Client: The target is DNA-directed RNA polymerase subunit epsilon from Lactobacillales, possibly just one domain of it: MIYKVYYQETKERNPQRETTQSLYLEAETEVAARTLVEDNTDHNIEFIEPLEGNFLDYEQKNPEYHLTEFNK

The starting design is a 93-residue minibinder: SRSALEAYLEIVRLAREDDAEGVEDAARRIGKAVPPPSPEAPRLIERAIKVVRRDMPSEELSLRAFRALAKIKREYVQENGEEIFAAMEAEAQ

Predicted structure:
Amino acid sequence: MIYKVYYQETKERNPQRETTQSLYLEAETEVAARTLVEDNTDHNIEFIEPLEGNFLDYEQKNPEYHLTEFNK
Amino acid sequence: SRSALEAYLEIVRLAREDDAEGVEDAARRIGKAVPPPSPEAPRLIERAIKVVRRDMPSEELSLRAFRALAKIKREYVQENGEEIFAAMEAEAQ
Repeated sequence: MIYKVYYQETKERNPQRETTQSLYLEAETEVAARTLVEDNTDHNIEFIEPLEGNFLDYEQKNPEYHLTEFNK
Repeated sequence: SRSALEAYLEIVRLAREDDAEGVEDAARRIGKAVPPPSPEAPRLIERAIKVVRRDMPSEELSLRAFRALAKIKREYVQENGEEIFAAMEAEAQ
């Protein structure tokens, strides 16, 4: 299933201007998606939502859409 | 330059004032500001999601605001998908 993860970069990099960013990744569950992000980044996860149906289709039509791949 | 932009700016203000209910109401106004339905509304809601977190007073309230914005964006796309996708196809030409 594809998940959209909203996150902030760590405050050490930009402590004065924190904005929420997003990434897309494929995982079997929301817990797996959280684990992938936590194991591979220093991101502060704000919110994770599953994408399916029209909502997934909408996100995939954005030209900036791409799946994040963590090195294996 | 429209009431959608005014609602967006109000979301940012209301989030900083710790008003999650006001944020939800303003997000609904974005969805209604431009008839017919268009992709502009969910794009503005997404922009608000990405900006609203700054210096929130509590983690619980921040989550309420994010969940409200994400909910309204999803509902709008689900309710208006045909018109949104048609408009996005026209933009691609």

Where does it sit?

Consultant: Its third and fourth helices lie against the target's strands and a neighbouring helix, a surface mixing aromatic and charged side chains. None of these binders has been made or assayed; structures and outcomes alike are predictions. Each variant is built on and compared with the baseline, the best design so far.

Client: Would p.Glu46Pro with p.Gln78Tyr help or hurt the predicted interaction?

Consultant: Hurt, badly, so neither is kept. Binder Glu46 forms a salt bridge with target Lys4 and a hydrogen bond to target Tyr6, while binder Gln78 only grazes target Asn54. The variant has no reliable placement. Proline lacks the amide hydrogen a helix needs and may distort helix 3, but the changes aren't separated.

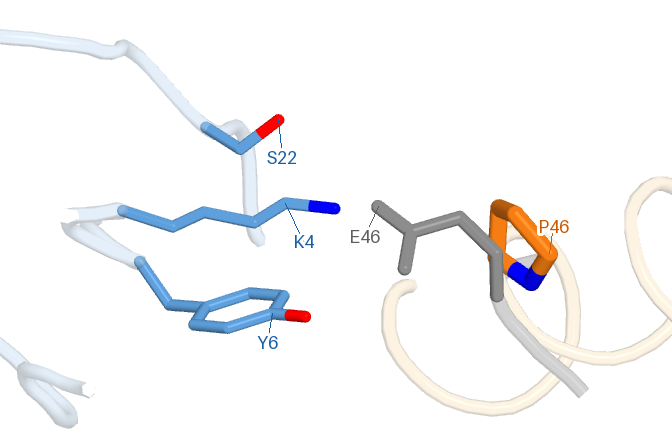
Binder p.Glu46Pro laid onto the baseline pose, with the old side chain gray, the new one orange, and target Lys4, Tyr6 and Ser22 blue. Dashes in these pictures mark polar contacts in a single prediction; the discussion ignores those that don't recur across predictions.

Client: Summarise the predicted binding consequence of p.Phe85Trp.

Consultant: Essentially unaltered binding, so the baseline stays. Tryptophan rests against target Asn54, Asp57, Tyr58 and Lys61, just as phenylalanine does. This patch of target helix apparently accepts a larger ring without rewarding it.

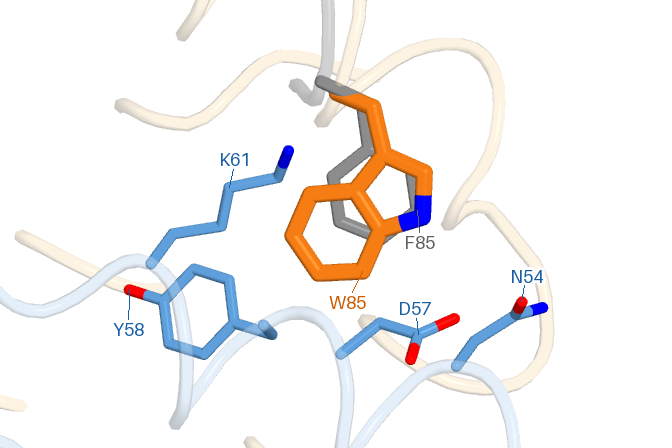
Binder p.Phe85Trp beside target Asn54, Asp57, Tyr58 and Lys61.

Client: What do p.Val34Leu and p.Gln78Glu do to the modelled strength of the complex?

Consultant: Nothing notable, and neither is kept. Binder position 34, in a loop, has no lasting target contact either way. Binder Glu78 brushes target Phe55 as well as Asn54, but remains peripheral.

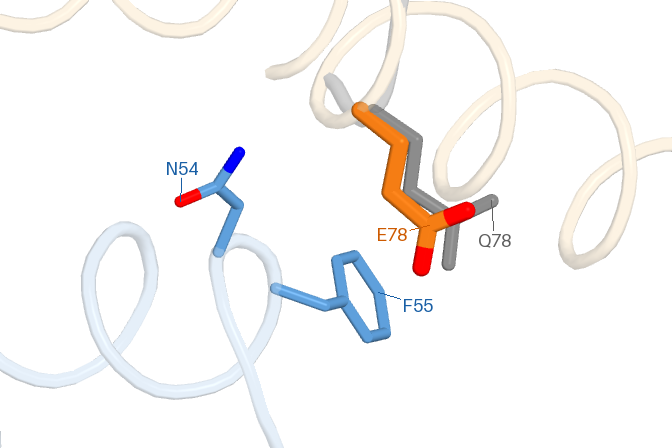
Binder p.Gln78Glu near target Asn54 and Phe55.

Client: Does the p.Pro42Tyr variant retain more or less predicted affinity than the baseline?

Consultant: Less, so proline stays. Binder Pro42, in helix 3, sits against target Tyr58; with tyrosine, the binder's placement becomes uncertain. A compact side chain may fit better beside that ring.

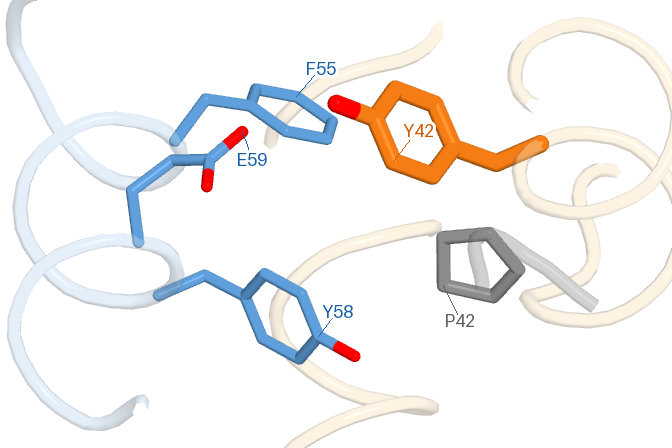
Binder p.Pro42Tyr with target Phe55, Tyr58 and Glu59.

Client: Is p.Arg53Asn expected to help or hurt the interaction?

Consultant: Neither, really, so arginine stays. Binder Arg53 touches target Gln8 and forms a salt bridge with target Glu46. Asparagine instead hydrogen-bonds to the backbone of target Glu18 and, through its own backbone, to target Arg17. The new loop contacts may offset the lost strand contacts.

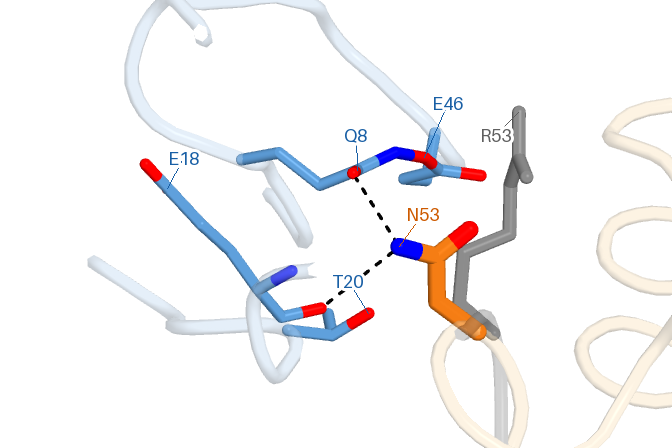
Binder p.Arg53Asn with target Gln8, Glu18, Thr20 and Glu46.

Client: Sum up the computed effect of p.Ala70Pro on binding.

Consultant: Greatly reduced binding is predicted, and the change is dropped. Binder Ala70 lies against target Phe47, whereas the variant finds no dependable pose. Proline probably disrupts the middle of helix 4, which carries much of the interface.

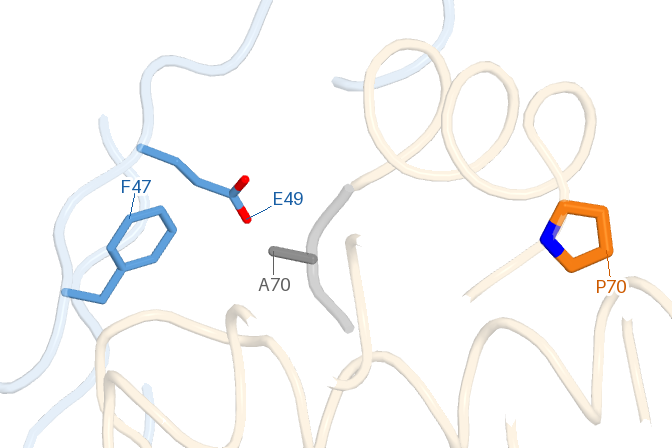
Binder p.Ala70Pro laid onto the baseline pose, with target Phe47 and Glu49.

Client: What do p.Arg74Ile and p.Gln78Leu do to the complex's predicted strength?

Consultant: They weaken it, so both are dropped. Binder Arg74 pairs with target Glu49 and leans on target Phe55, while binder Gln78 skims target Asn54. The new contacts can't be assigned confidently. Isoleucine cannot form that salt bridge, a plausible cost, though the leucine may contribute.

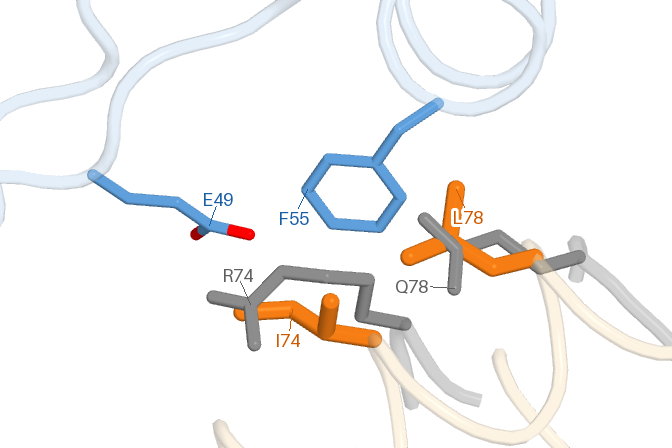
Binder p.Arg74Ile and p.Gln78Leu with target Glu49 and Phe55.

Client: With p.Arg74Pro and p.Val77Ala, is predicted affinity above or below the baseline's?

Consultant: Far below, and neither is kept. No trustworthy pose emerges. Proline removes the charge facing target Glu49 and may bend helix 4, while alanine offers less surface than valine to target Asn54, Phe55 and Tyr58. Either could matter.

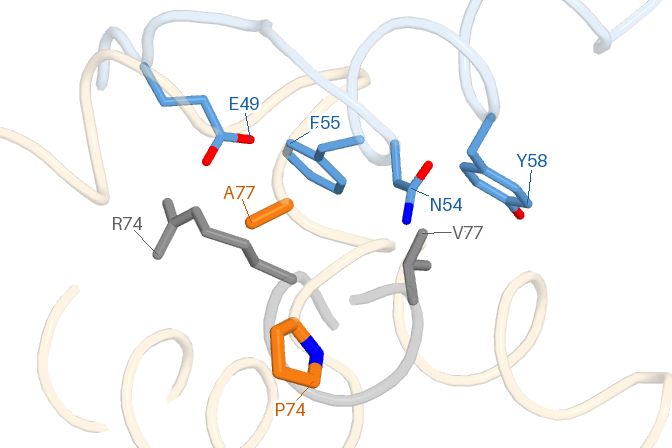
Binder p.Arg74Pro and p.Val77Ala laid onto the baseline pose, with target Glu49, Asn54, Phe55 and Tyr58.

Client: Would p.Leu9Glu help or hurt the modelled interaction?

Consultant: Neither, really, so leucine stays. Binder position 9 is in helix 1, and neither side chain makes steady contact with the target.

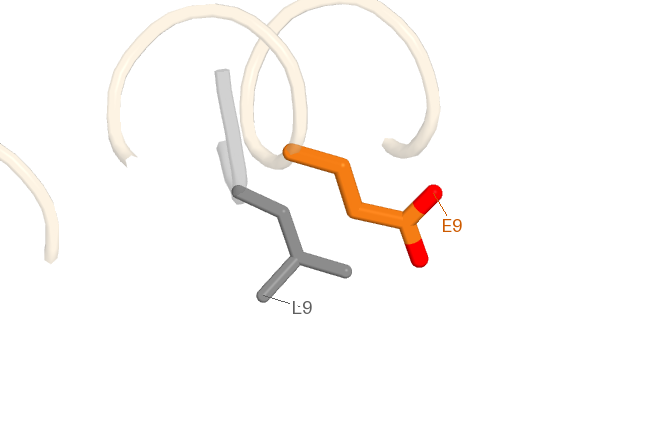
Binder p.Leu9Glu, with no target residue close enough to draw.

Client: Summarise the predicted consequence of p.Arg67Ile with p.Phe85Val.

Consultant: About the same computed binding, so the baseline stands. Binder Ile67 touches target Phe47 as arginine does. Binder Val85 loses target Asn54 but still reaches Asp57, Tyr58 and Lys61, suggesting that position needs no aromatic ring.

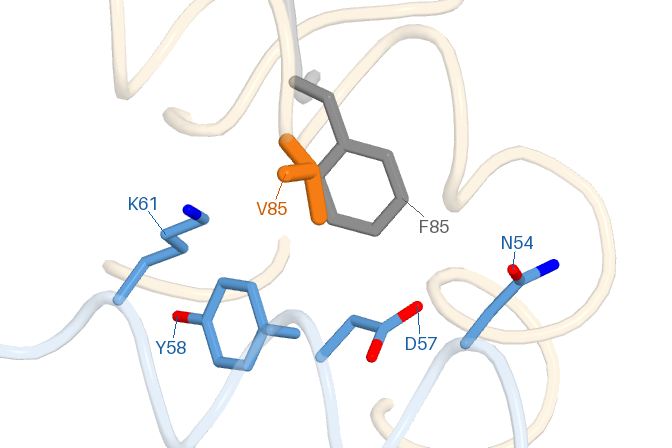
Binder p.Phe85Val beside target Asn54, Asp57, Tyr58 and Lys61.

Client: How do p.Arg74His and p.Met88Arg affect the complex's computed strength?

Consultant: They weaken it, and both are dropped. The variant's pose is uncertain. Histidine, shorter and mostly neutral, is probably a poorer partner for target Glu49. Binder Met88 lies against target Tyr58 and Lys61, where arginine could bring like charges together. Their separate effects are unknown.

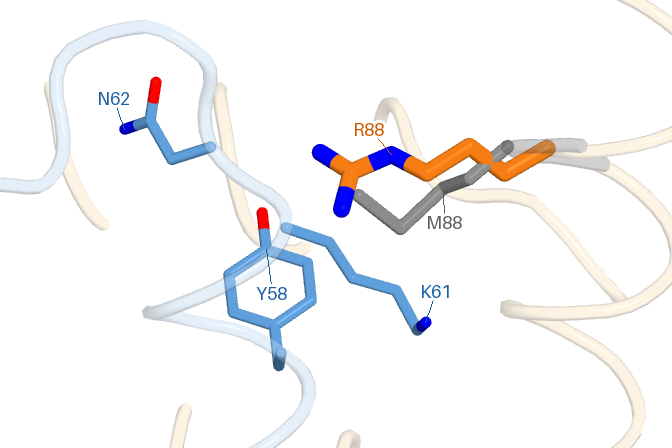
Binder p.Met88Arg with target Tyr58, Lys61 and Asn62.

Client: Does the variant with p.Ile49Glu and p.Lys73Trp hold more or less predicted affinity?

Consultant: Far less, so neither is kept. Binder Ile49 covers target Tyr6, and binder Lys73 runs along target Phe55 and Tyr58 while pairing with target Glu59. The variant has no convincing placement. A charge replacing hydrophobic packing, or a bulky ring replacing a salt bridge, could each be responsible.

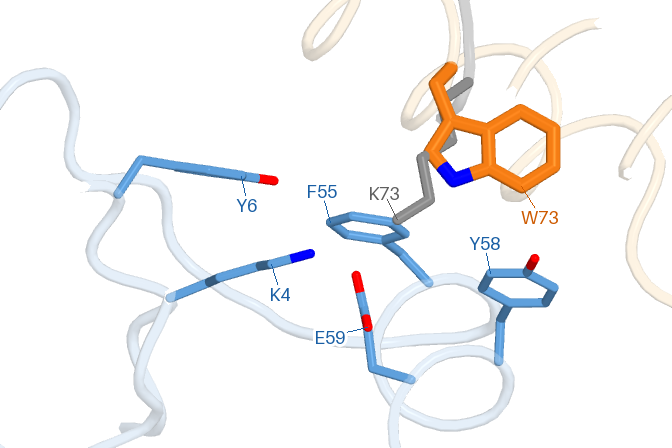
Binder p.Lys73Trp among target Lys4, Tyr6, Phe55, Tyr58 and Glu59.

Client: Would p.Glu59Asp with p.Phe85Leu help or hurt the predicted interaction?

Consultant: Help, greatly, and both enter the baseline. Binder Glu59 has no steady target partner, but the shorter Asp59 forms a salt bridge with Arg17 in a target loop. Binder Arg53 also gains contact with that arginine, while binder Leu85 keeps phenylalanine's neighbours. Anchoring the loop is a plausible explanation, though neither change is isolated.

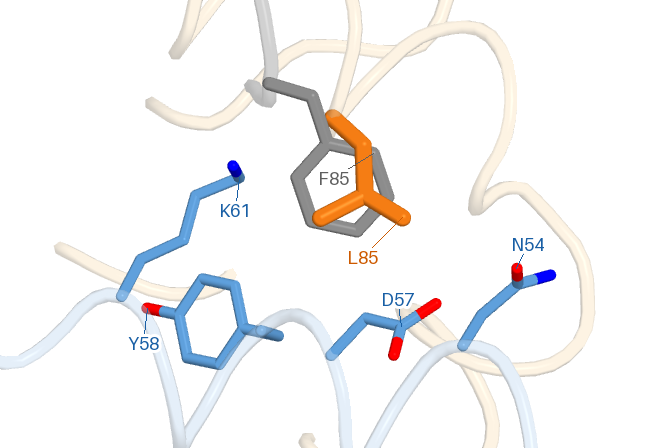
Binder p.Phe85Leu beside target Asn54, Asp57, Tyr58 and Lys61.

Client: Summarise the modelled binding consequence of p.Phe66Leu.

Consultant: Enhanced binding is predicted, and leucine joins the baseline. Binder Phe66, in helix 4, touches target Tyr6, Thr20 and Phe47; Leu66 touches target Glu46 instead. Meanwhile, binder Ile49 gains packing against target Tyr6, and binder Glu46 trades a hydrogen bond to target Tyr58 for a salt bridge with target Lys4. The smaller side chain may let helix 3 settle against the strands.

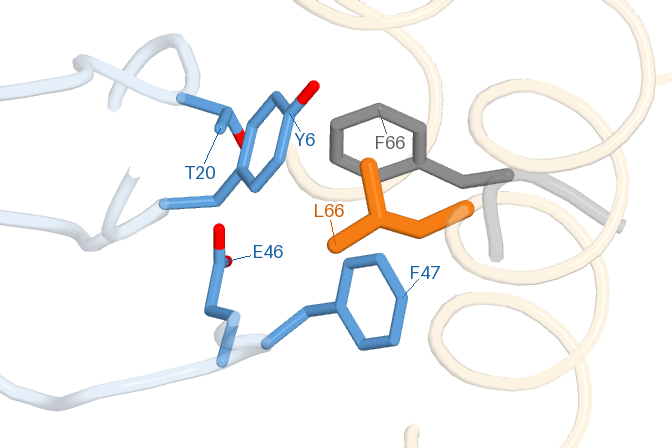
Binder p.Phe66Leu with target Tyr6, Thr20, Glu46 and Phe47.

Client: What do p.Pro42Ile and p.Gly81Asn do to the expected strength of the complex?

Consultant: They weaken it sharply, and both are dropped. Binder Pro42 meets target Tyr58, and binder Gly81 just reaches target Asn54; the variant can't be placed reliably. Larger side chains may crowd either spot, which fits the tyrosine result at 42 without singling out isoleucine.

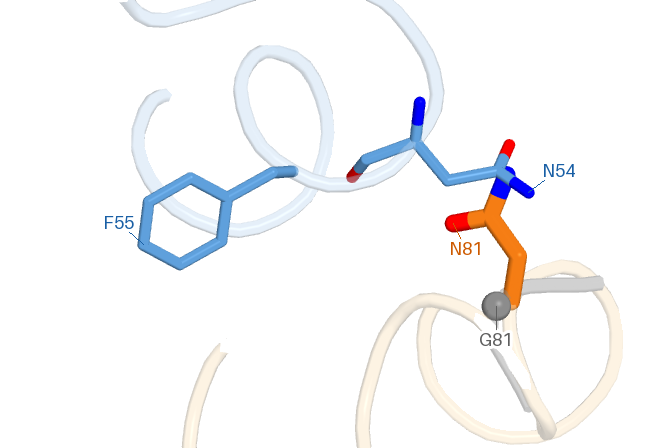
Binder p.Gly81Asn laid onto the baseline pose, with target Asn54 and Phe55.

Client: Do p.Ile49Thr and p.Ala70Arg leave more or less predicted affinity than the baseline has?

Consultant: Far less, so neither is kept. Binder Thr49 loses isoleucine's contact with target Tyr6. Binder Arg70 keeps target Phe47, reaches that tyrosine and pairs with target Glu46, yet the backbone hydrogen bond between binder Lys50 and target Thr20 disappears. Lost hydrophobic packing or added bulk may shift the interface.

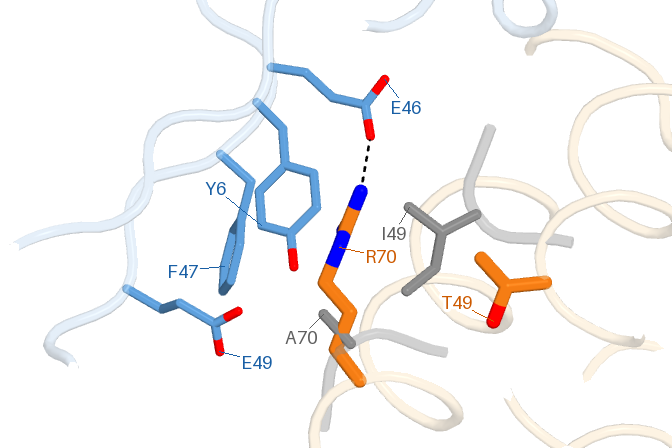
Binder p.Ile49Thr and p.Ala70Arg with target Tyr6, Glu46, Phe47 and Glu49.

Client: Would p.Ile49Ala with p.Val77Ile help or hurt the computed interaction?

Consultant: Hurt, severely, and the baseline stands. Binder Ala49 no longer reaches target Tyr6, while binder Ile77 keeps target Phe55 and Tyr58 and adds Asn54. The backbone bond to target Thr20 goes again. Losing binder Ile49 is the likelier cause, although it is never changed alone.

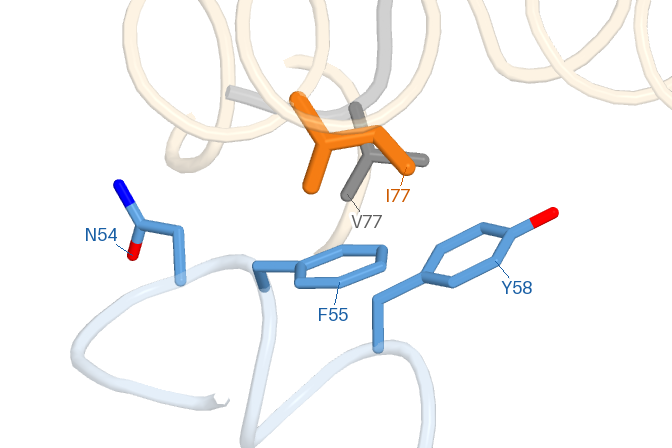
Binder p.Val77Ile with target Asn54, Phe55 and Tyr58.

Client: Sum up what p.Ala7Leu means for predicted binding.

Consultant: Enhanced binding is expected, so leucine enters the baseline. Neither side chain at this helix 1 position steadily touches the target, though binder Arg53 gains packing against target Arg17. Leucine might act through the binder's own fold; the contacts don't really explain the gain.

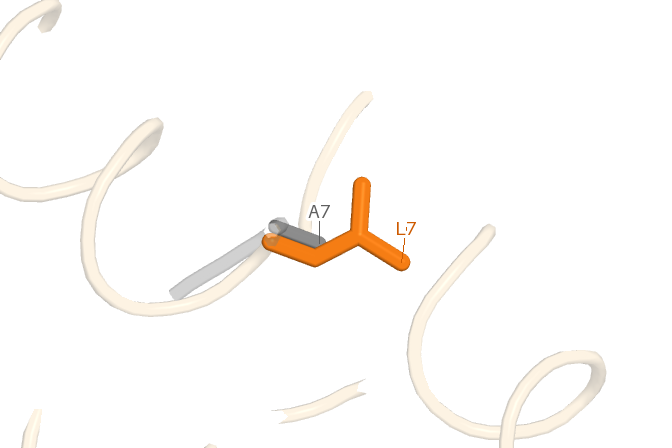
Binder p.Ala7Leu, with no target residue close enough to draw.

Client: What does p.Lys50Ser do to the modelled strength of the complex?

Consultant: It weakens it greatly, so lysine stays. Binder Lys50 shares a backbone hydrogen bond with target Thr20, whereas Ser50 has no steady contact. Binder Glu46 also loses its salt bridge to target Lys4, and binder Ile49 its packing against target Tyr6. Serine has the same backbone groups, so the effect is presumably indirect, perhaps through its weaker preference for helices.

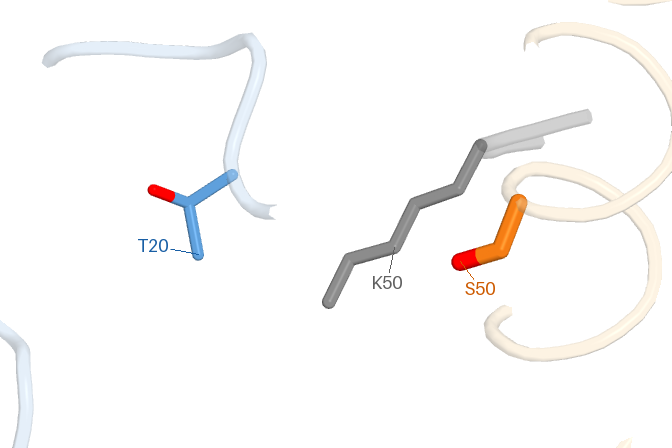
Binder p.Lys50Ser with target Thr20.

Client: Which design comes out best overall?

Consultant: The one carrying p.Ala7Leu, p.Glu59Asp, p.Phe66Leu and p.Phe85Leu. It is predicted to bind far better than the start, with a confidently modelled interface: SRSALELYLEIVRLAREDDAEGVEDAARRIGKAVPPPSPEAPRLIERAIKVVRRDMPSDELSLRALRALAKIKREYVQENGEEILAAMEAEAQ

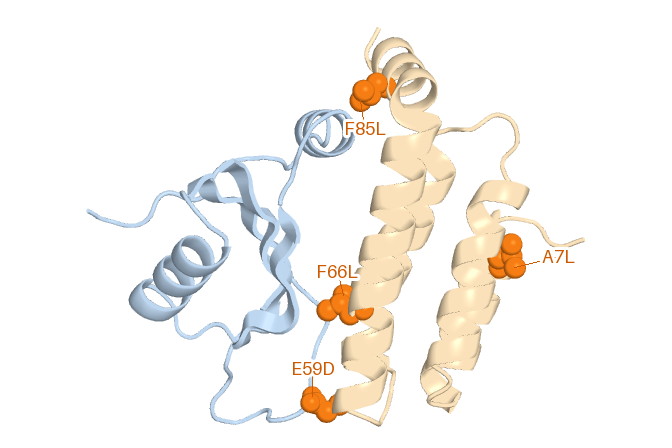
The whole final complex, with the target pale blue, the binder pale orange and side chains that differ from the start as orange spheres.

Client: What does this target want from a binder?

Consultant: The predictions favor modestly sized hydrophobic side chains over its aromatic rings. On the strands, binder Ile49 covers target Tyr6, and binder Ala70 meets target Phe47, with leucine preferred to phenylalanine at binder position 66. On the target helix, binder Pro42, Val77, Ile84, Leu85 and Met88 gather around target Tyr58, and position 85 appears to accept several hydrophobic sizes.

Around that packing, they favor complementary charges: binder Asp59, Arg74, Lys73 and Glu46 pair with target Arg17, Glu49, Glu59 and Lys4, respectively. The last pair seems dispensable, since it is absent from a much improved variant. Lysine is preferred to serine at binder position 50, whose backbone meets target Thr20, and leucine to alanine at position 7, outside the interface.

They argue against new prolines within the contact helices, bulky residues at binder position 42, small or polar ones at 49, and replacing binder Arg74. Much of that evidence comes from paired changes, so it is least certain for positions 49 and 74.